User: The target is a Knr4/Smi1-like domain-containing protein from Gemmataceae, possibly just one domain of it, and the binder is a nanobody.

Target sequence: MELREVLRGDKHQWDGNTPISPVDLADLVVWSPALLPTEYLDLLRLSNGGHASLAGYPSYARIWPARAVIEYNRVYEIQQCVPGFVGFGDDGGEVLIGFDTRHDSPYPIRAVPFTPMEWSSAIDVADDFHEFIGRMLQRG

Starting nanobody: EVQLVESGGGLVQAGGSLRLSCVASGITINGLGMAWYRQPPGNERDWVATIYIGKIEYADSVKGRFTVSRDNAKNTLYLQMNSLEPEDTATYYCWDDLNEIWGQGTLVTVSS

Folding the sequences together gives this model.
Amino acid sequence: MELREVLRGDKHQWDGNTPISPVDLADLVVWSPALLPTEYLDLLRLSNGGHASLAGYPSYARIWPARAVIEYNRVYEIQQCVPGFVGFGDDGGEVLIGFDTRHDSPYPIRAVPFTPMEWSSAIDVADDFHEFIGRMLQRG
Amino acid sequence: EVQLVESGGGLVQAGGSLRLSCVASGITINGLGMAWYRQPPGNERDWVATIYIGKIEYADSVKGRFTVSRDNAKNTLYLQMNSLEPEDTATYYCWDDLNEIWGQGTLVTVSS
């Protein structure tokens, strides 16, 4: 399923933002401690974050705009608390969603609660970003 | 549709206090990152404060005088401003990081 078709159509329960600016995209790439997945960057180029209902766990996800990714990883000290975890979203509550960069690309997607924020609390979400975003529910 | 509406601005004497509100609709405020900014007349928009889960950051110019809080039941972010100075005169805006939206602003004028 083409990402462009999923995000652009009204067939899926995606609520998005305007496309990422070139400056914000560059800042995100420079900031990131790991090489970010191409499909994730492509999503930001179409929609700088957004939110969706998903099949499985979590049943709802917010994908952060690039500025918030940089800010929240810093403010919540995510890499310090969970080395190798790069947060890019949350479940609408107090559970982070992110890339497990302890693995080679493609990175598994993990969920880590804000409290306690540590690997021992992590929950498997998806084998990679492609699988994760592919769980977006269709509109009825 | 997502909307932020500020209120509570007005004219106040130096040394006075004022409380601003930012009511969100179309989204639930859950506090990952919302902010207050202000734009003094003829100047650029300046950061005032940001509330996160478990912490709040303030600009040096307002520390000790301004307090951010929120009421999740009312879906509202607050800015309590004390010991106001004429330099605090500005249009105050709230900002939501996740939706990247601004409110329309509320004017605060501090007279000497």

What is the site like?

Reply: It combines a helical stretch carrying target Glu71, Tyr72, Arg74, Val75 and Tyr76, strand residues such as His51 and Arg62, and loops bearing Trp64, Pro65, Gly92, Gly93 and Phe114. Numbering is sequential along each chain, not by an antibody scheme. All structures and outcomes here are computed predictions, not laboratory measurements.

User: Does the nanobody bind better or worse after swapping isoleucine 53 to tyrosine and leucine 98 to tryptophan?

Reply: Far worse, by prediction. In the parent, meaning the best design so far, Ile53 in CDR2 rests against target Tyr76 and Phe114, and Leu98 in CDR3 against target Arg62, Trp64 and Tyr72. The variant has no reliable placement. Larger rings may crowd these spots, but neither swap can be blamed alone.

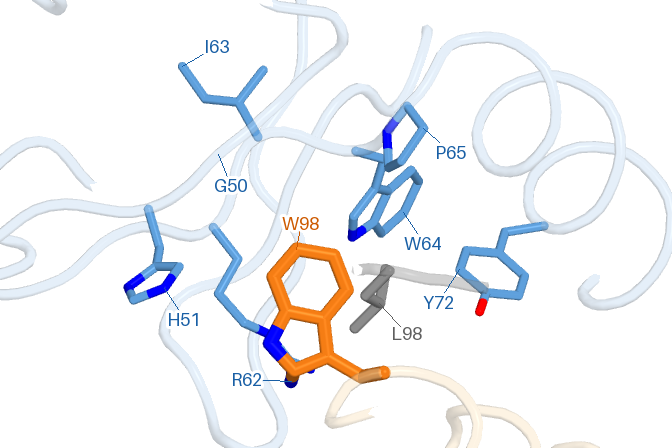
Leucine 98 to tryptophan, with the old side chain gray, the new one orange, and target residues including Arg62, Trp64 and Tyr72 blue. The close-ups each come from a single predicted structure, whose polar contacts are dashed; only those that persist from model to model count as bonds in the text.

User: Would you expect tyrosine 52 to leucine to loosen the binder's hold?

Reply: No, the predicted hold is about the same, so the parent stays. Tyr52 in CDR2 hydrogen-bonds to target Glu71 and lies against Tyr72, Val75 and Tyr76. Leucine only grazes that helix, and binder Leu32 loses contacts too. The contacts don't explain why this costs so little.

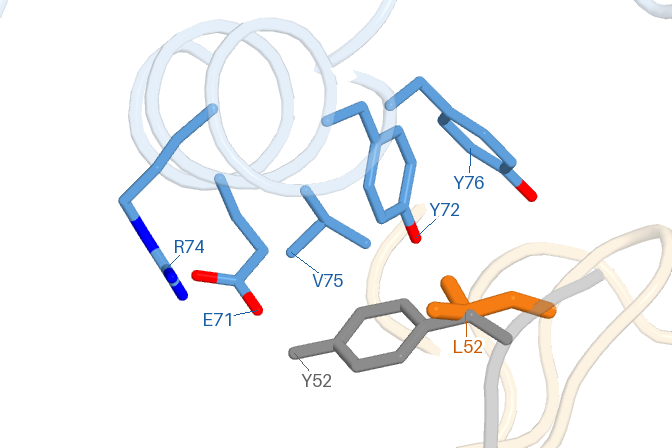
Tyrosine 52 to leucine, beside target Glu71, Tyr72, Val75 and Tyr76.

User: In what direction, if any, does leucine 32 to glycine move binding?

Reply: Predicted binding stays about level, and the swap is not kept. Leu32 in CDR1 touches target Tyr72, Asp90 and Phe114, with a backbone hydrogen bond to Tyr76. Glycine merely brushes Tyr72, but binder Ile53 gains contact with target Glu94, which may compensate.

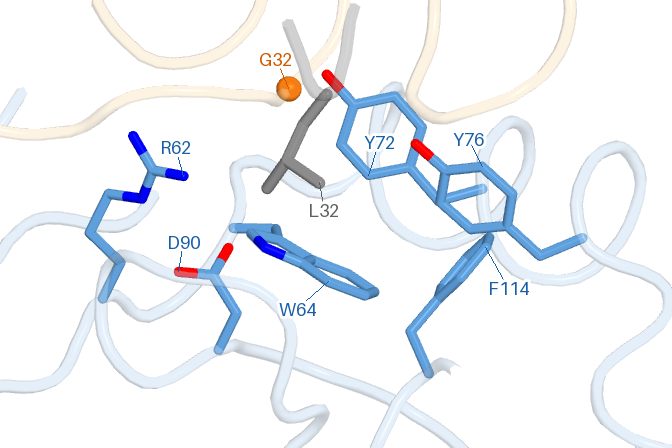
Leucine 32 to glycine, near target Tyr72, Tyr76, Asp90 and Phe114.

User: Is binding better or worse after glycine 33 to asparagine?

Reply: Worse, the prediction says. The backbone of binder Gly33 hydrogen-bonds to target Tyr72, and the variant cannot be placed with confidence. So close an approach may leave little room for a side chain.

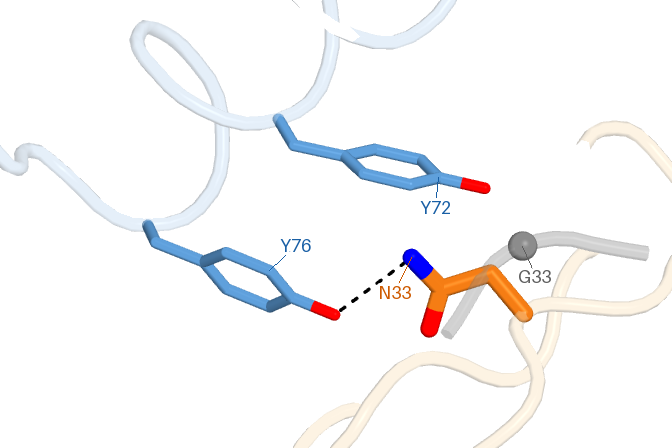
Glycine 33 to asparagine, with target Tyr72 and Tyr76.

User: Do lysine 55 to tyrosine and aspartate 97 to lysine loosen the hold?

Reply: Yes, the modelled hold loosens. Binder Lys55 skims target Val75, while binder Asp97 packs against and hydrogen-bonds to target Tyr72. Asp97 also lies near the target's negative Glu71, so a positive charge looks attractive, yet no dependable complex emerges. Either swap could be responsible.

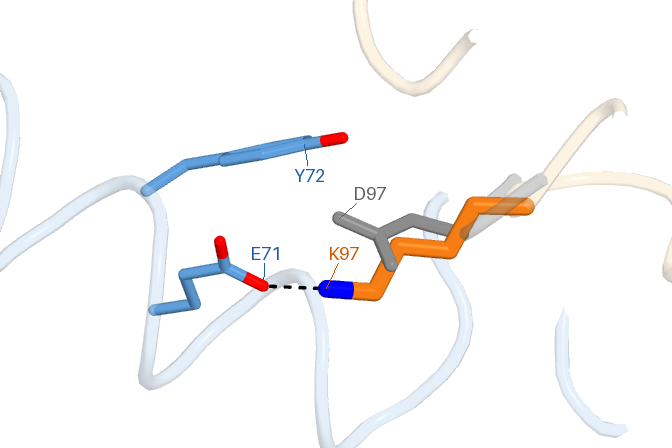
Aspartate 97 to lysine, with target Glu71 and Tyr72.

User: Which way, if any, does leucine 98 to phenylalanine move binding?

Reply: Upward in the prediction, and this becomes the parent. Binder Phe98 still leans on target Arg62 and Trp64, though without leucine's Tyr72 contact or backbone hydrogen bond to Asn17. A flat ring plausibly suits the flat faces of arginine and tryptophan better than a branched chain does. Tryptophan, tried earlier with another swap, may be too large.

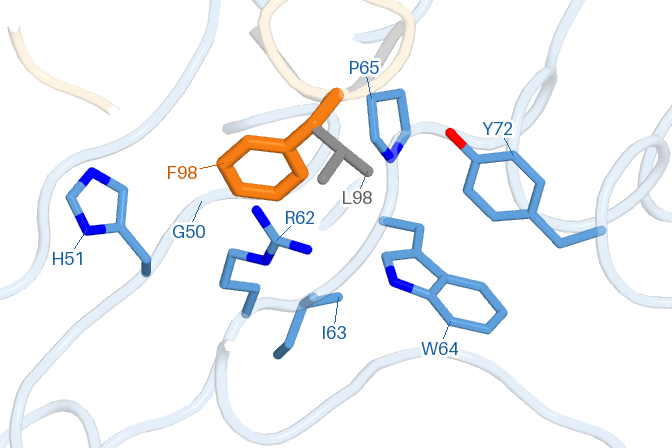
Leucine 98 to phenylalanine, among target Arg62, Trp64, Pro65 and Tyr72.

User: Better or worse after tyrosine 52 to proline?

Reply: Far worse, as modelled. Binder Tyr52 lines the target helix from Glu71 to Tyr76, and the proline variant finds no convincing fit. Since leucine is tolerated in the starting design, the trouble may be proline's constrained backbone distorting CDR2, more than the missing aromatic ring.

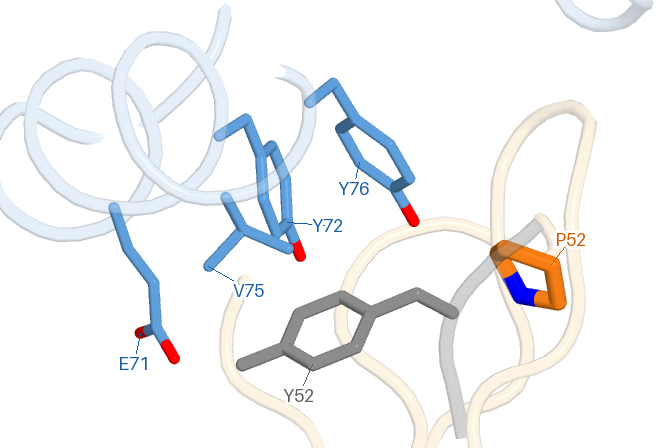
Tyrosine 52 to proline, beside target Glu71, Tyr72, Val75 and Tyr76.

User: Would tyrosine 52 to aspartate with phenylalanine 98 to leucine loosen the hold?

Reply: Yes, the predicted hold loosens greatly, leaving no trustworthy placement. This step removes the ring facing target Arg62 and Trp64, and amounts to the starting design with Asp52. That design does have a defined interface, which implicates the aspartate, perhaps through repulsion from target Glu71.

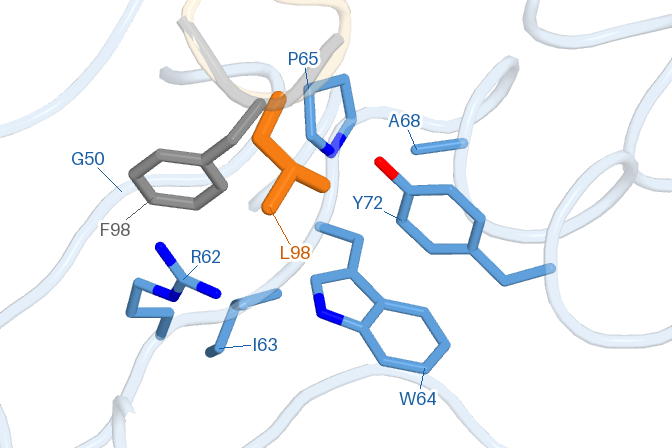
Phenylalanine 98 to leucine, with the variant laid onto the earlier design's pose, near target Arg62, Trp64 and Pro65.

User: Where, if anywhere, do leucine 32 to aspartate and tyrosine 52 to histidine take binding?

Reply: Sharply downward, by prediction. In this parent, Leu32 nestles among target Trp64, Tyr72, Tyr76, Asp90 and Phe114, and Tyr52 covers the helix. The variant's position is uncertain. Aspartate might repel target Asp90 and histidine might cover the helix poorly, but their effects can't be separated.

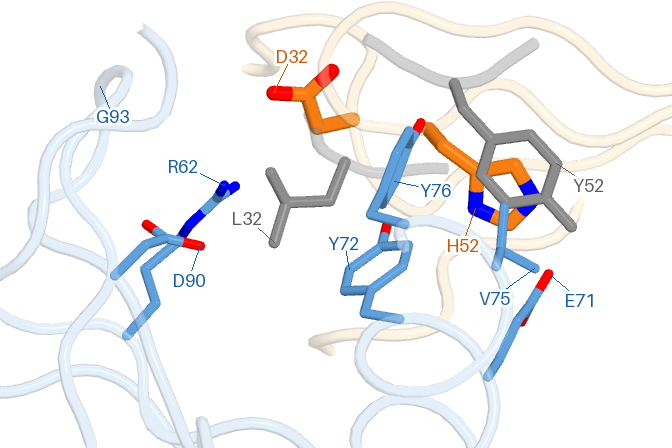
Tyrosine 52 to histidine and leucine 32 to aspartate, with target Glu71, Tyr72, Tyr76 and Asp90.

User: Does it bind better or worse with tyrosine 52 to phenylalanine and phenylalanine 98 to tyrosine?

Reply: Far worse is the prediction, with no settled complex. Binder position 52 loses a hydroxyl able to bond with target Glu71, while position 98 gains one near target Arg62 and Trp64. The parent's contacts don't readily explain so large a drop from such small changes.

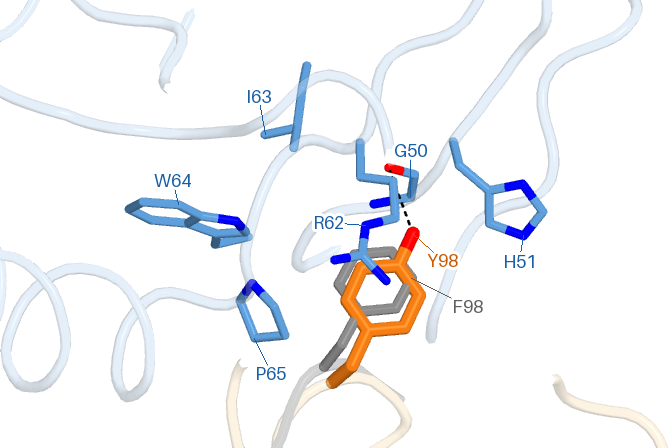
Phenylalanine 98 to tyrosine, among target His51, Arg62, Trp64 and Pro65.

User: Should leucine 32 to phenylalanine loosen the hold?

Reply: No, the computed hold is much the same, and the parent stands. Binder Phe32 keeps contact with target Tyr72 and Asp90 but not Trp64, Tyr76 or Phe114, and binder Gly33 loses its bond to Tyr72. Together with the glycine result, this suggests that bulk at position 32 matters little.

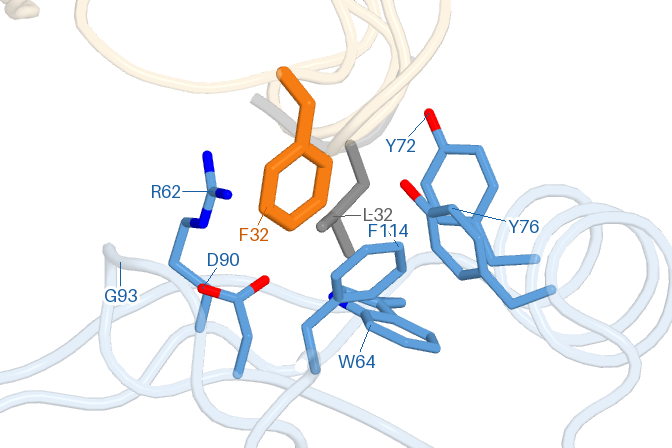
Leucine 32 to phenylalanine, near target Trp64, Tyr72, Asp90 and Phe114.

User: In what direction, if any, does glycine 31 to asparagine shift binding?

Reply: Upward, as computed, so Asn31 joins Phe98 in the parent. Gly31 in CDR1 hardly reaches target Arg62, whereas asparagine hydrogen-bonds to the backbone of target Gly93. Binder Asn30 also gains a bond to target Tyr72. These gains seem to outweigh binder Asp97 losing its bond to Tyr72 and binder Leu32 its packing against target Tyr76.

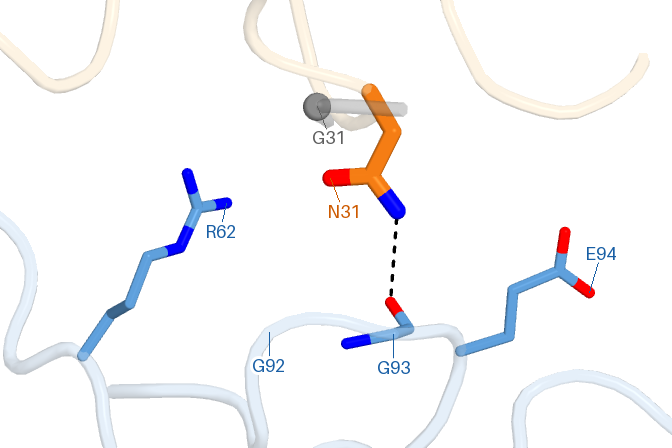
Glycine 31 to asparagine, by target Arg62, Gly92, Gly93 and Glu94.

User: Better or worse after threonine 50 to serine and tyrosine 52 to asparagine?

Reply: Much worse, according to the prediction. Binder Thr50 only grazes target Glu71, while binder Tyr52 lies broadly along that helix. The variant has no clear docking position. Shrinking both may remove support for CDR2, though this step isolates neither swap.

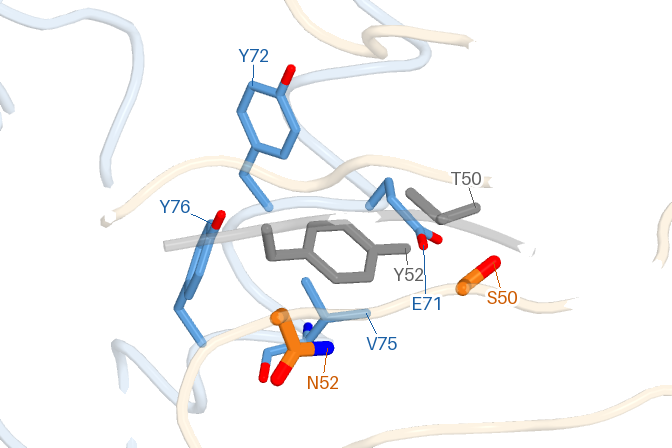
Tyrosine 52 to asparagine and threonine 50 to serine, beside target Glu71, Tyr72, Val75 and Tyr76.

User: Would you expect tyrosine 52 to valine and phenylalanine 98 to threonine to loosen the hold?

Reply: Yes, it is expected to loosen a great deal. Binder Phe98 now spans target Gly50, His51, Arg62, Trp64 and Pro65, with Tyr52 still on the helix. No reliable arrangement appears for the variant, possibly because short, branched side chains cannot fill these spaces.

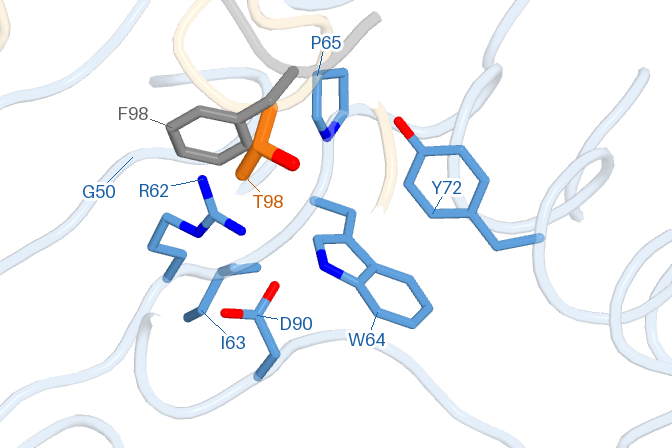
Phenylalanine 98 to threonine, among target Gly50, Arg62, Trp64 and Pro65.

User: Which way, if any, do asparagine 31 to histidine and leucine 32 to asparagine move binding?

Reply: Predicted binding moves upward, and both swaps enter the parent. Binder His31 rests on target Gly93 and hydrogen-bonds to the backbone of Gly92 instead of Gly93. Binder Asn32 trades leucine's largely aromatic neighbours for a hydrogen bond to target Arg62.

Elsewhere, binder Glu100 gains a bond to target Asn48. Against that, binder Asn30 loses its bonds to target Arg62 and Tyr72, binder Phe98 leaves target Gly50, and binder Glu57 nears the like-charged target Glu71. The polar pair may fit this edge of the site better, but neither swap earns the credit alone.

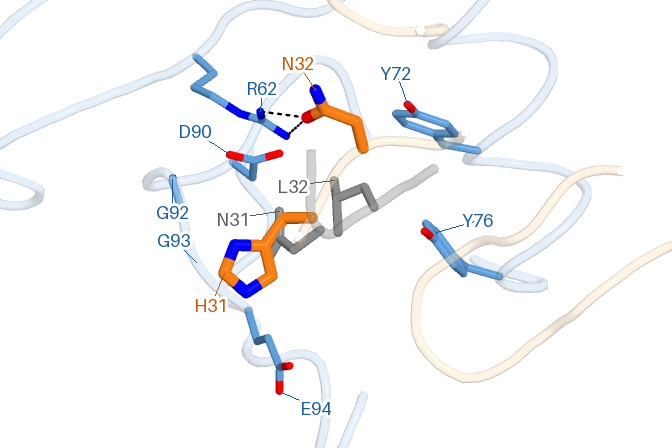
Leucine 32 to asparagine and asparagine 31 to histidine, by target Arg62, Gly92 and Gly93.

User: Is binding better or worse with tyrosine 52 to methionine and phenylalanine 98 to valine?

Reply: Far worse, as predicted. The parent's Tyr52 sits against target Tyr72, Val75 and Tyr76, and its Phe98 against target His51, Arg62, Trp64 and Pro65. The variant cannot be positioned reliably. Removing both rings probably sacrifices too much packing, though each swap's share is unknown.

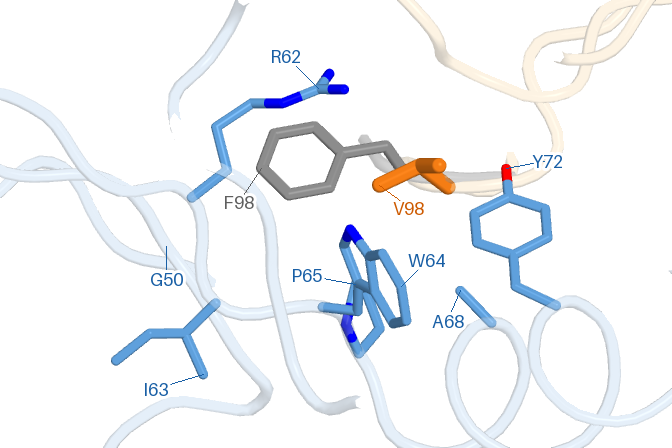
Phenylalanine 98 to valine, near target Arg62, Trp64 and Pro65.

User: Does glutamate 57 to aspartate loosen the hold?

Reply: Yes, the modelled hold loosens sharply. Glu57 in CDR2 forms a salt bridge with target Arg74, despite lying near Glu71. Aspartate keeps the charge but makes no lasting target contact, suggesting that a side chain one carbon shorter cannot reach the arginine.

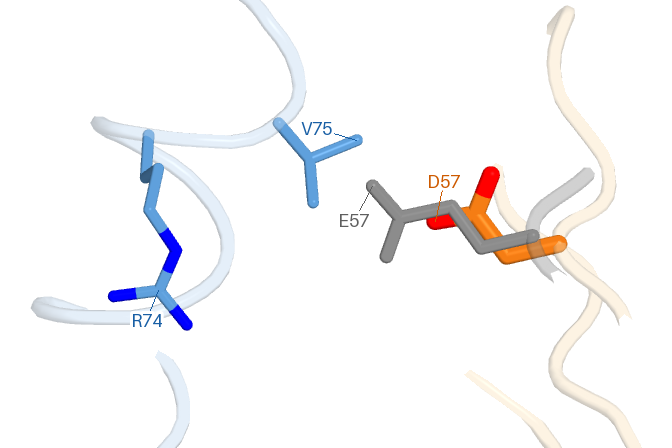
Glutamate 57 to aspartate, with target Arg74 and Val75.

User: Which design comes out best overall?

Reply: The one carrying glycine 31 to histidine, leucine 32 to asparagine and leucine 98 to phenylalanine. It is predicted to bind far better than the start, with a confidently modelled interface.

Final sequence: EVQLVESGGGLVQAGGSLRLSCVASGITINHNGMAWYRQPPGNERDWVATIYIGKIEYADSVKGRFTVSRDNAKNTLYLQMNSLEPEDTATYYCWDDFNEIWGQGTLVTVSS

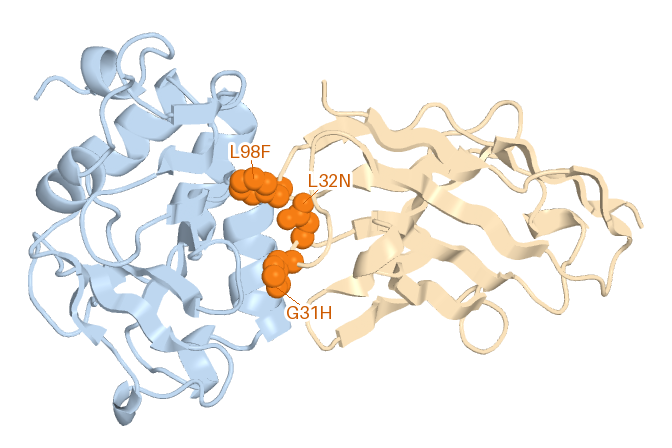
The whole final complex, with the target pale blue, the binder pale orange, and side chains that differ from the start as orange spheres.

User: So what does this target want from a binder?

Reply: The predictions favor phenylalanine at binder position 98, against target Arg62 and Trp64, and glutamate at 57, long enough to reach target Arg74. In CDR1 they favor hydrogen-bonding side chains, with His31 at the target's Gly92 loop paired with Asn32 at target Arg62, followed by glycine at 33. Along the target helix, the best design keeps its own Tyr52, Ile53, Lys55 and Asp97, though the last three are never changed alone.

They argue against shortening binder Glu57, putting asparagine at 33, or placing proline or aspartate at 52. Leucine at 52 is tolerated in the starting design, but every step that changes Tyr52 and Phe98 together is predicted to bind far worse.